The target is a Crp/Fnr family transcriptional regulator from Streptosporangiales. Its binding site combines a helical surface of hydrophobic and charged side chains with leucine-rich strands and nearby loops.

Target sequence: MIPAGLSTRTWKSLVAAGAERRFRAGDVLLRQGDPPSHVLLLLEGRIKALLALPDGEILLLAVRGPGELLGEIAVLGGDDRSATVVAMDACVTRALPADRFRALVSVAGAEGDLLRHAMRRLREGEEWRAETAALPAGPRVVRALLRLAGTGAEVGLGQQEIGQAVGLSRGVVAAELARLRELGVVSTERGRTVITDRRGLRALAASGRDSV

The starting design, a 68-residue minibinder, meets this site with its second and third helices.

Starting sequence: VDYEERFEALAEIFKENGLDEKDQRRFKIFEKLAKIIPRLDPEKREKLAAELLFDAFRFLLEFFKAKQ

Backbone model:
């Protein structure tokens, strides 16, 4: 894997220049609207990127794992943070001040690599949404759970956020989660959805069209 | 080449044709990415800007298809 679309040399130089920052699950790493004071290099854990709309609705923009830069678009573009970044797991990062980040990226000539990486991420997300939208509700929820959990078991999002990610109401998501729970492929405790049988869950994605 | 102006023109078309707040905010990401273009080496600028513009145009086309 090529971290953030950067050469290994460039990634390592950024990591070496940064200072370690750790976050617990639920901690806010970056806030929407804040000035772009620094970037974070994600070394361990997962984050979710959230966009607060004027009407109070929250959109899930992305889930990212190790090897990603966080907040670089705002720093390079000179804008305030466009999204709030929240830890889904315990995260280990390296924090790098904006001016230092810009200087290191400029010396490496890596702005184009970062832009191309961001564009690829955006294209992949839109393609995933389009493919998912062609599915019945059951398989949609299953694919959302698998994507959100990544290689782990914890989904890290509520039913409304899951619905927003796949174009379903909270009530439909709740009904599908209840069915998955009955089948023994997920559990819900204290409002947390956990994948308990990933292989079984994947099999339901393949066969769910017939059951809906 | 005036890539920011082109993205703004696409955003105006989107706004005039009923893009809701959610889609407007998602499209705004293309505008934010366009602000990086001036920082690129001149030799890379035109190609990457064209790729970004094409991706933004594809986003708008998929939006209009979904509205039909």
């Amino acid at each position: 894997m090529i971290p953030a679309g950067l050469s290994t040399r460039t990634w390592k130089s950024l990591v070496a220049a940064g200072a370690e920052r750790r976050f617990r699950a639920g901690d806010v790493l970056l806030r929407q609207g804040d000035p772009p004071s620094h970037v974070l290099l994600l070394l361990e854990g997962r984050i979710k990127a959230l966009l607060a709309l004027p009407d109070g609705e929250i959109l899930l923009l992305a889930v990212r794992g190790p090897g990603e830069l966080l907040g670089e678009i705002a720093v390079l573009g000179g804008d305030d943070r466009s999204a709030t970044v929240v830890a889904m797991d315990a995260c280990v990062t390296r924090a790098l001040p904006a001016d230092r980040f810009r200087a290191l990226v400029s010396v490496a000539g890596a702005e184009g690599d970062l832009l191309r990486h961001a564009m690829r991420r955006l294209r992949e997300g839109e393609e995933w949404r389009a493919e998912t939208a062609a599915l019945p509700a059951g398989p949609r929820v299953v694919r959302a759970l698998l994507r959100l959990a990544g290689t782990g078991a914890e989904v890290g999002l509520g039913q409304q956020e899951i619905g927003q990610a796949v174009g379903l109401s909270r009530g439909v998501v709740a009904a599908e989660l209840a069915r998955l729970r009955e089948l023994g492929v997920v559990s819900t405790e204290r409002g947390r959805t956990v994948i308990t049988d990933r292989r079984g869950l994947r099999a339901l994605a393949a066969s769910g069209r017939d059951s809906v | 080449v005036d890539y920011e102006e082109r993205f703004e023109a696409l955003a105006e078309i989107f706004k005039e044709n009923g893009l809701d707040e959610k889609d407007q905010r998602r499209f705004k990401i293309f505008e934010k990415l366009a602000k990086i273009i001036p920082r690129l080496d001149p030799e890379k600028r035109e190609k990457l800007a064209a790729e970004l513009l094409f991706d933004a145009f594809r986003f708008l086309l998929e939006f209009f298809k979904a509205k039909q």

All structures and binding effects here come from computation rather than experiment. Each step mutates the incumbent, the best binder so far.

## Step 1: positions 39 and 44

With glutamate in place of Arg39 and proline in place of Lys44, predicted binding trails the incumbent's. Arg39, on helix 2, hydrogen-bonds to the backbone of target Leu76, while Lys44 only grazes target Gly109. The variant cannot be placed reliably; either the missing arginine or proline's effect on helix 3 could be responsible.

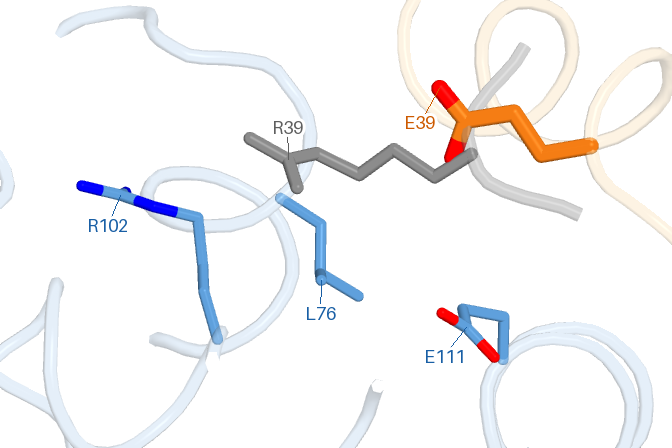
Glutamate (orange) in place of Arg39 (gray), with target Leu76, Arg102 and Glu111 (blue). Each close-up shows one of several predicted models, with close polar atoms joined by dashes; the text goes by what most predictions agree on, which may be fewer bonds.

## Step 2: positions 39 and 52

Modeled next are phenylalanine in place of Arg39 and isoleucine in place of Leu52, which appear to impair binding. Phenylalanine cannot donate arginine's hydrogen bond, and isoleucine reshapes a side chain resting against target Met119. Without a dependable pose, both explanations are tentative.

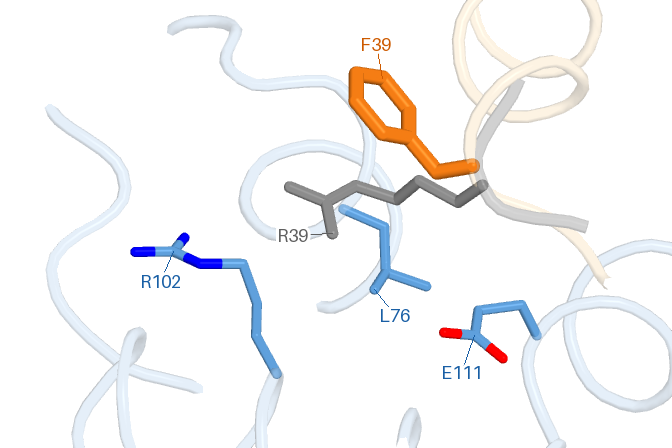
Phenylalanine in place of Arg39, overlaid on the incumbent's pose, with target Leu76, Arg102 and Glu111.

## Step 3: position 28

If the binder acquires arginine in place of Lys28, the complex is expected to be less stable. Lys28, on helix 2, has no lasting target contact and the variant's placement is uncertain, so contacts offer no explanation.

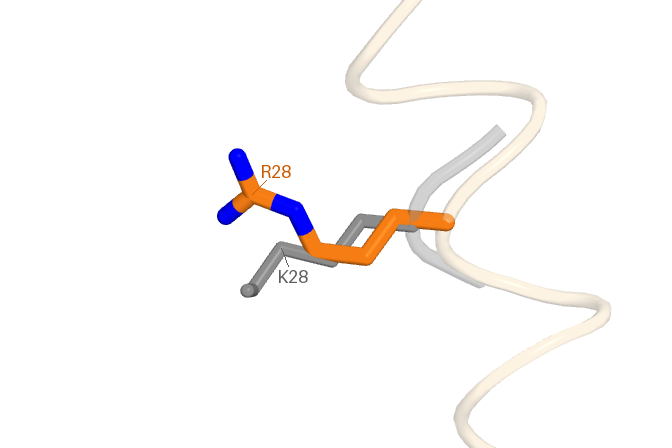
Arginine in place of Lys28, with no target residue near enough to draw.

## Step 4: position 25

With histidine in place of Arg25, modeled binding should strengthen. Both side chains lie against target strand residues Leu51 and Leu53. A compact, largely neutral ring plausibly suits this hydrophobic patch better than a long, charged chain. His25 is kept.

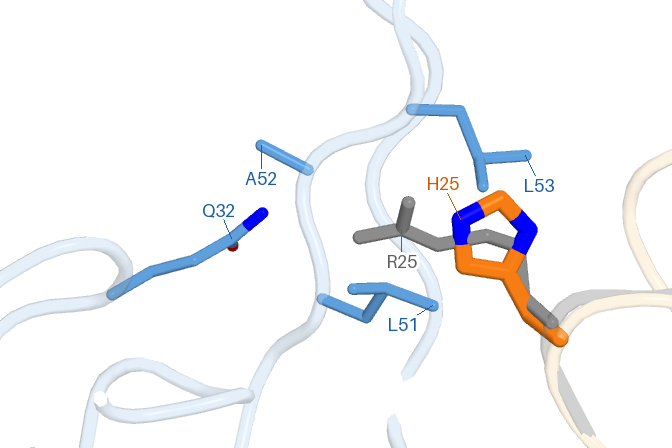
Histidine in place of Arg25, with target Gln32, Leu51, Ala52 and Leu53.

## Step 5: positions 22 and 23

With alanine in place of Lys22 and histidine in place of Asp23, computed affinity comes out ahead of the incumbent's. Lys22 leans on target Leu59, whereas Ala22 just brushes target Leu53; position 23 has no steady partner either way. Binder Arg26 now reaches target Leu59, and binder Lys32 bonds to the backbone of target Asp80, so the benefit may be indirect. Both mutations carry forward.

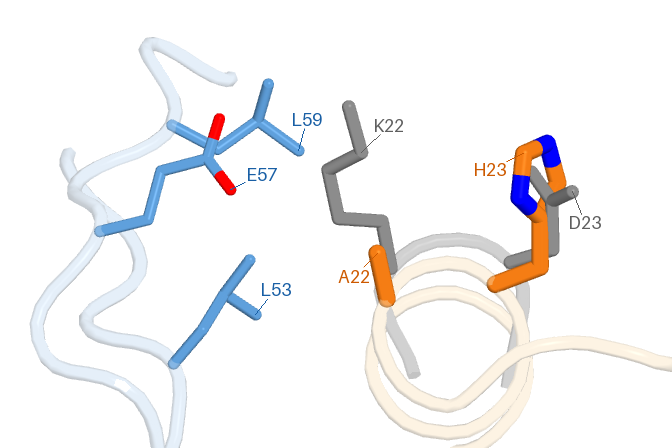
Alanine and histidine in place of Lys22 and Asp23, with target Leu53, Glu57 and Leu59.

## Step 6: positions 32 and 55

Threonine in place of Lys32 and asparagine in place of Asp55 keep predicted affinity about unchanged. Thr32 trades a salt bridge with target Asp79 for a hydrogen bond and meets target Ile73. Asn55, on helix 3, gives up the salt bridge to target Arg123. Gains and losses may cancel, and the incumbent stays.

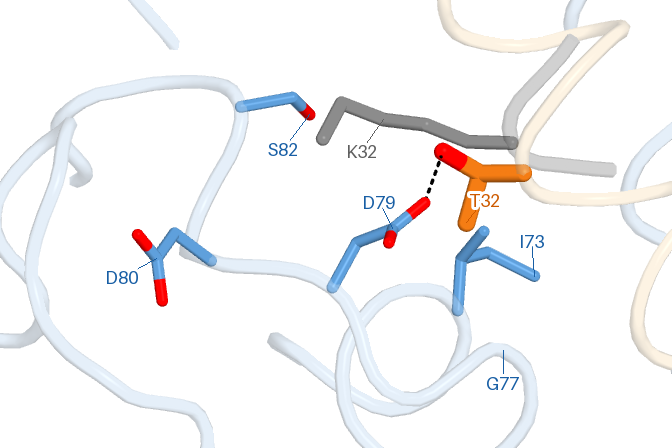
Threonine in place of Lys32, with target Ile73, Gly77, Asp79, Asp80 and Ser82.

## Step 7: positions 26 and 48

With asparagine in place of Arg26 and tryptophan in place of Leu48, predicted binding falls far behind the incumbent's. Asn26 reduces a salt bridge with target Glu126 to a hydrogen bond. Trp48, on helix 3, spreads beyond target Leu115 to Arg116 and Met119, while binder Lys32 loses its bridge to target Asp79. The broader coverage apparently cannot offset the lost charge pairing.

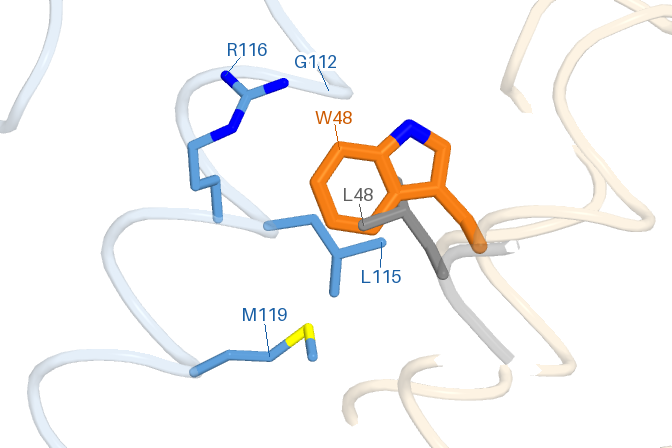
Tryptophan in place of Leu48, with target Gly112, Leu115, Arg116 and Met119.

## Step 8: positions 33 and 55

Here the model has isoleucine in place of Leu33 and glutamate in place of Asp55, and they appear to enhance binding. Ile33 keeps target Leu115 and Met119 but leaves Ile73. Glu55 retains the bridge to target Arg123 and, presumably through its extra length, reaches Met119 and Arg120. The binder also shifts, bringing its His23 into a hydrogen bond with target Glu126. Both mutations are kept, though neither can be credited alone.

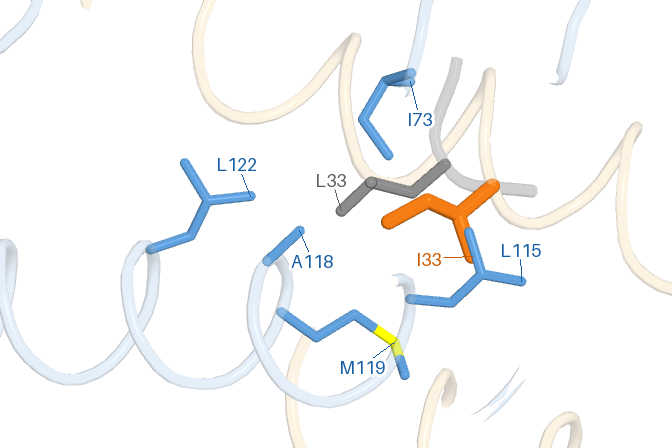
Isoleucine in place of Leu33, with target Ile73, Leu115, Ala118, Met119 and Leu122.

## Step 9: positions 51 and 55

Given isoleucine in place of both Glu51 and Glu55, the complex is predicted to be far less stable. These helix 3 glutamates pair with target Arg116 and Arg123, respectively. The variant finds no convincing pose, probably because nonpolar side chains leave the arginines unpartnered.

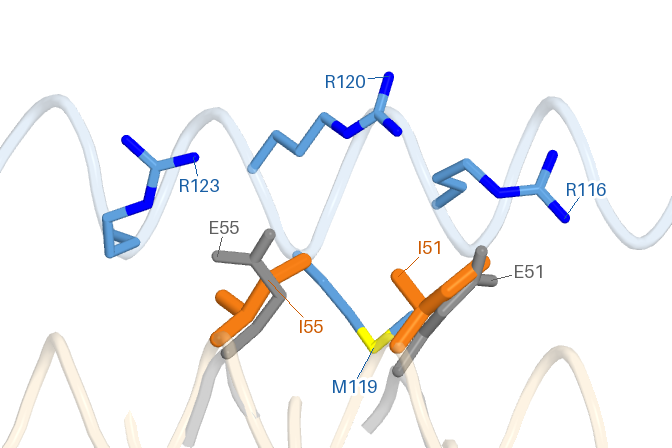
Isoleucines in place of Glu51 and Glu55, overlaid on the incumbent's pose, with target Arg116, Met119, Arg120 and Arg123.

## Step 10: positions 39 and 59

With alanine in place of Arg39 and tyrosine in place of Phe59, modeled binding should weaken sharply. Ala39 forfeits hydrogen bonds to the backbone of target Leu76 and Gly77. Tyr59, on helix 3, stays against target Glu126 but loses phenylalanine's hydrophobic contact with Leu122. Either loss could matter.

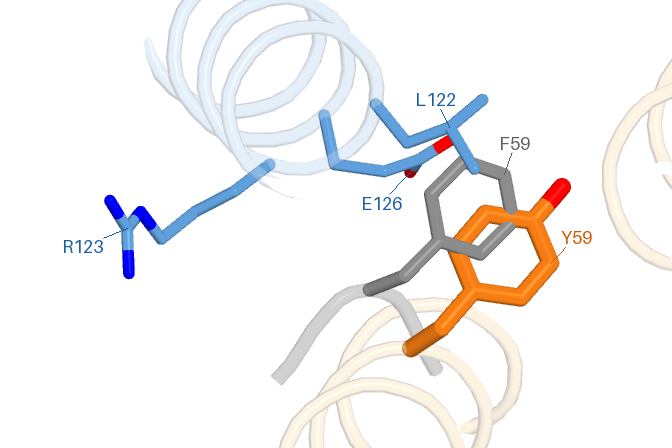
Tyrosine in place of Phe59, with target Leu122, Arg123 and Glu126.

## Step 11: positions 26 and 48

With glutamine in place of Arg26 and isoleucine in place of Leu48, computed affinity comes out behind. Arg26 by now hydrogen-bonds to the backbone of target Leu60 and Leu61 and lies along target Leu61, Leu122 and Arg129; Gln26 retains only Leu122. Position 48 touches target Gly112 either way, making the arginine the likelier loss.

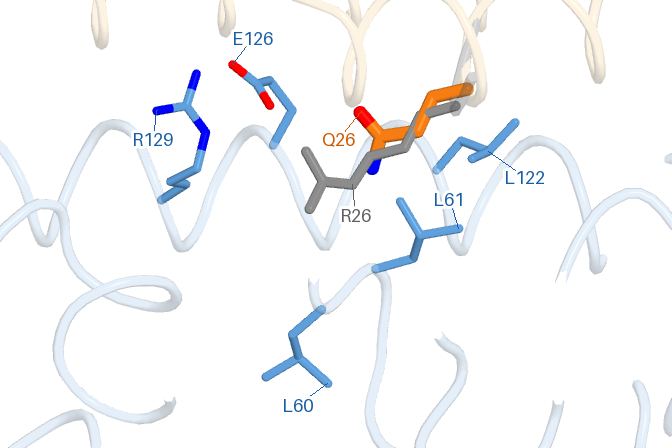
Glutamine in place of Arg26, with target Leu60, Leu61, Leu122, Glu126 and Arg129.

## Step 12: positions 29 and 33

Tyrosine in place of Ile29 and phenylalanine in place of Ile33 greatly lower predicted affinity. Both keep their hydrophobic partners; Tyr29 adds a hydrogen bond to target Ser82, and Phe33 adds target Ile73 and Ala118. Yet binder Glu21, His23 and His25 lose contacts, suggesting that the bulky rings unseat the start of helix 2.

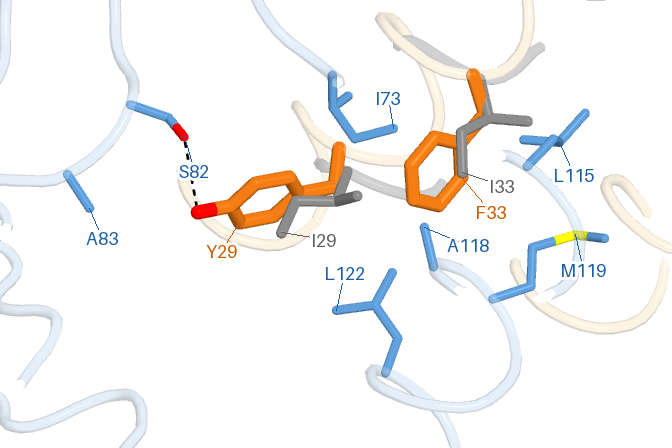
Tyrosine and phenylalanine in place of Ile29 and Ile33, with target residues including Ile73, Ser82, Leu115, Met119 and Leu122.

## Step 13: positions 21 and 28

With proline in place of Glu21 and arginine in place of Lys28, predicted binding surpasses the incumbent's. Pro21 keeps target Leu53 and adds target Leu59, its nonpolar ring suiting these leucines. Arg28 has no steady partner and fares worse alone in step 3, so proline is the likelier contributor, though it is never tested separately. Both carry forward.

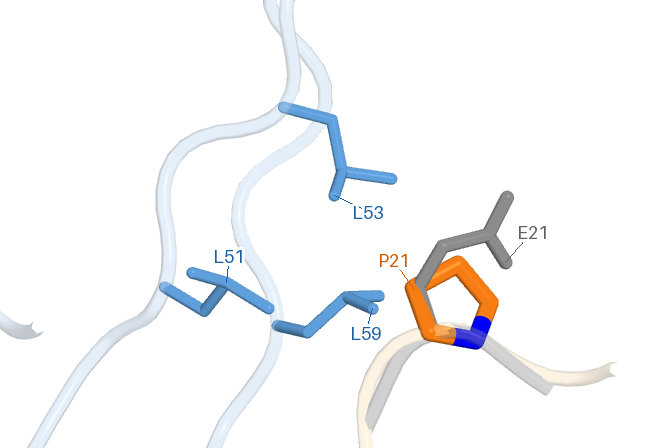
Proline in place of Glu21, with target Leu51, Leu53 and Leu59.

## Step 14: positions 39 and 51

Modeled together, leucine in place of Arg39 and proline in place of Glu51 appear to impair binding severely. No trustworthy pose emerges. Leucine cannot reproduce arginine's bonds to the target backbone, while proline removes the charge paired with target Arg116 and may distort helix 3.

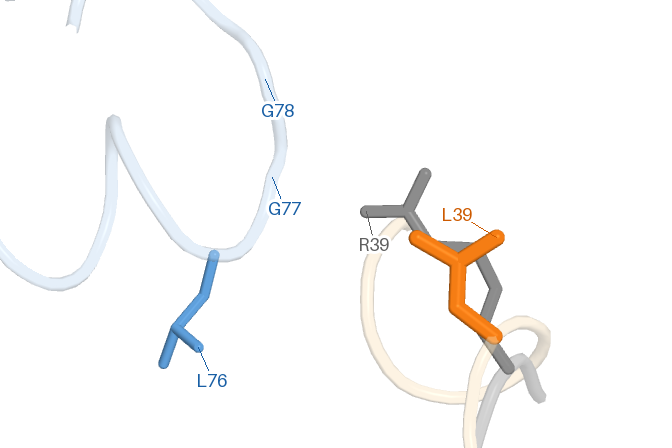
Leucine in place of Arg39, with target Leu76, Gly77 and Gly78.

## Step 15: positions 39 and 55

If the binder takes asparagine in place of Arg39 and aspartate in place of Glu55, the complex is expected to be much less stable. Asn39 loses hold of target Leu76 and Gly77. Asp55 still bridges to target Arg123, but no longer to Arg120. Both replacements may simply be too short.

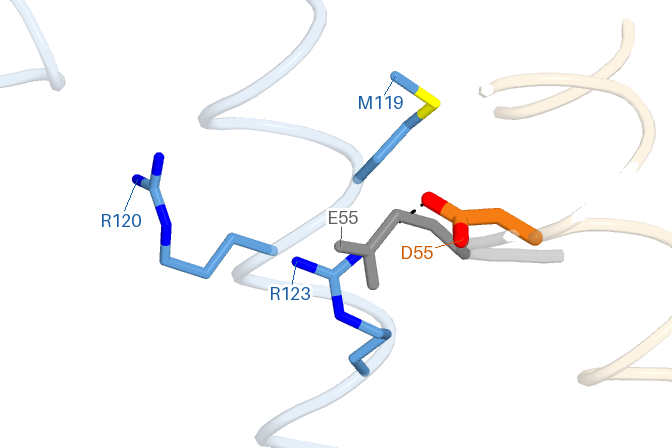
Aspartate in place of Glu55, with target Met119, Arg120 and Arg123.

## Step 16: positions 26 and 36

With threonine in place of Arg26 and valine in place of Ile36, computed binding should weaken greatly. Thr26 hydrogen-bonds to target Glu126 but no longer reaches the backbone of target Leu61. Val36 keeps target Leu76 and Leu115 but loses Gly77. Reduced reach at either helix 2 position could be responsible.

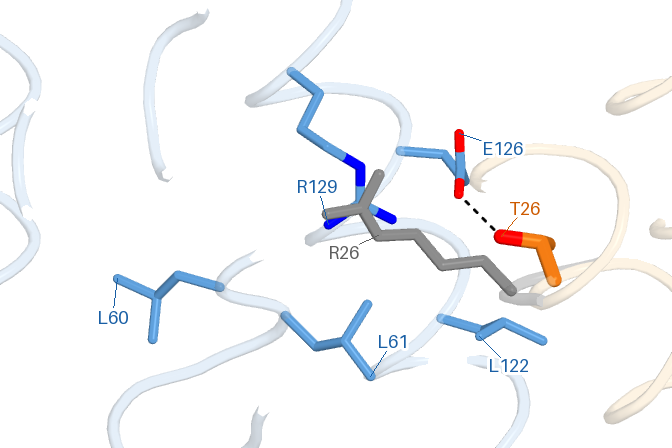
Threonine in place of Arg26, with target Leu60, Leu61, Leu122, Glu126 and Arg129.

## The resulting design

The best design is the incumbent from step 13, predicted to bind far better than the start. It carries Pro21, Ala22, His23, His25, Arg28, Ile33 and Glu55, and its interface is modeled with confidence.

Final sequence: VDYEERFEALAEIFKENGLDPAHQHRFRIFEKIAKIIPRLDPEKREKLAAELLFEAFRFLLEFFKAKQ

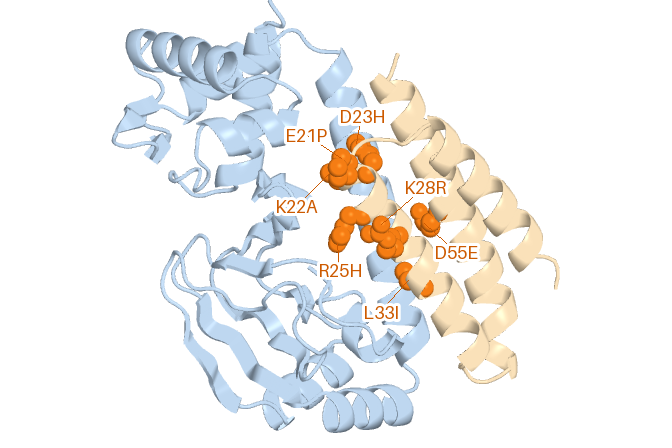
The final complex, with the target pale blue, the binder pale orange and mutated side chains as orange spheres.

## What this target wants

The predictions favor a hydrophobic center with long, charged side chains around it. Binder Ile29, Phe30, Ile33, Ile36, Leu52 and Phe59 together cover target Leu115, Met119 and Leu122. Against the target's strand leucines, compact residues are favored: histidine at binder position 25, the only gain isolated, and probably proline at 21.

Binder Arg26 and Arg39 hydrogen-bond to the target backbone, and every variant replacing either fares worse, though always alongside another mutation. Glutamates at 51 and 55 complement target Arg116, Arg120 and Arg123. The predictions argue against replacing those binder arginines merely because positive charge lies nearby, making both glutamates nonpolar, or putting aromatic rings at 29 and 33 together.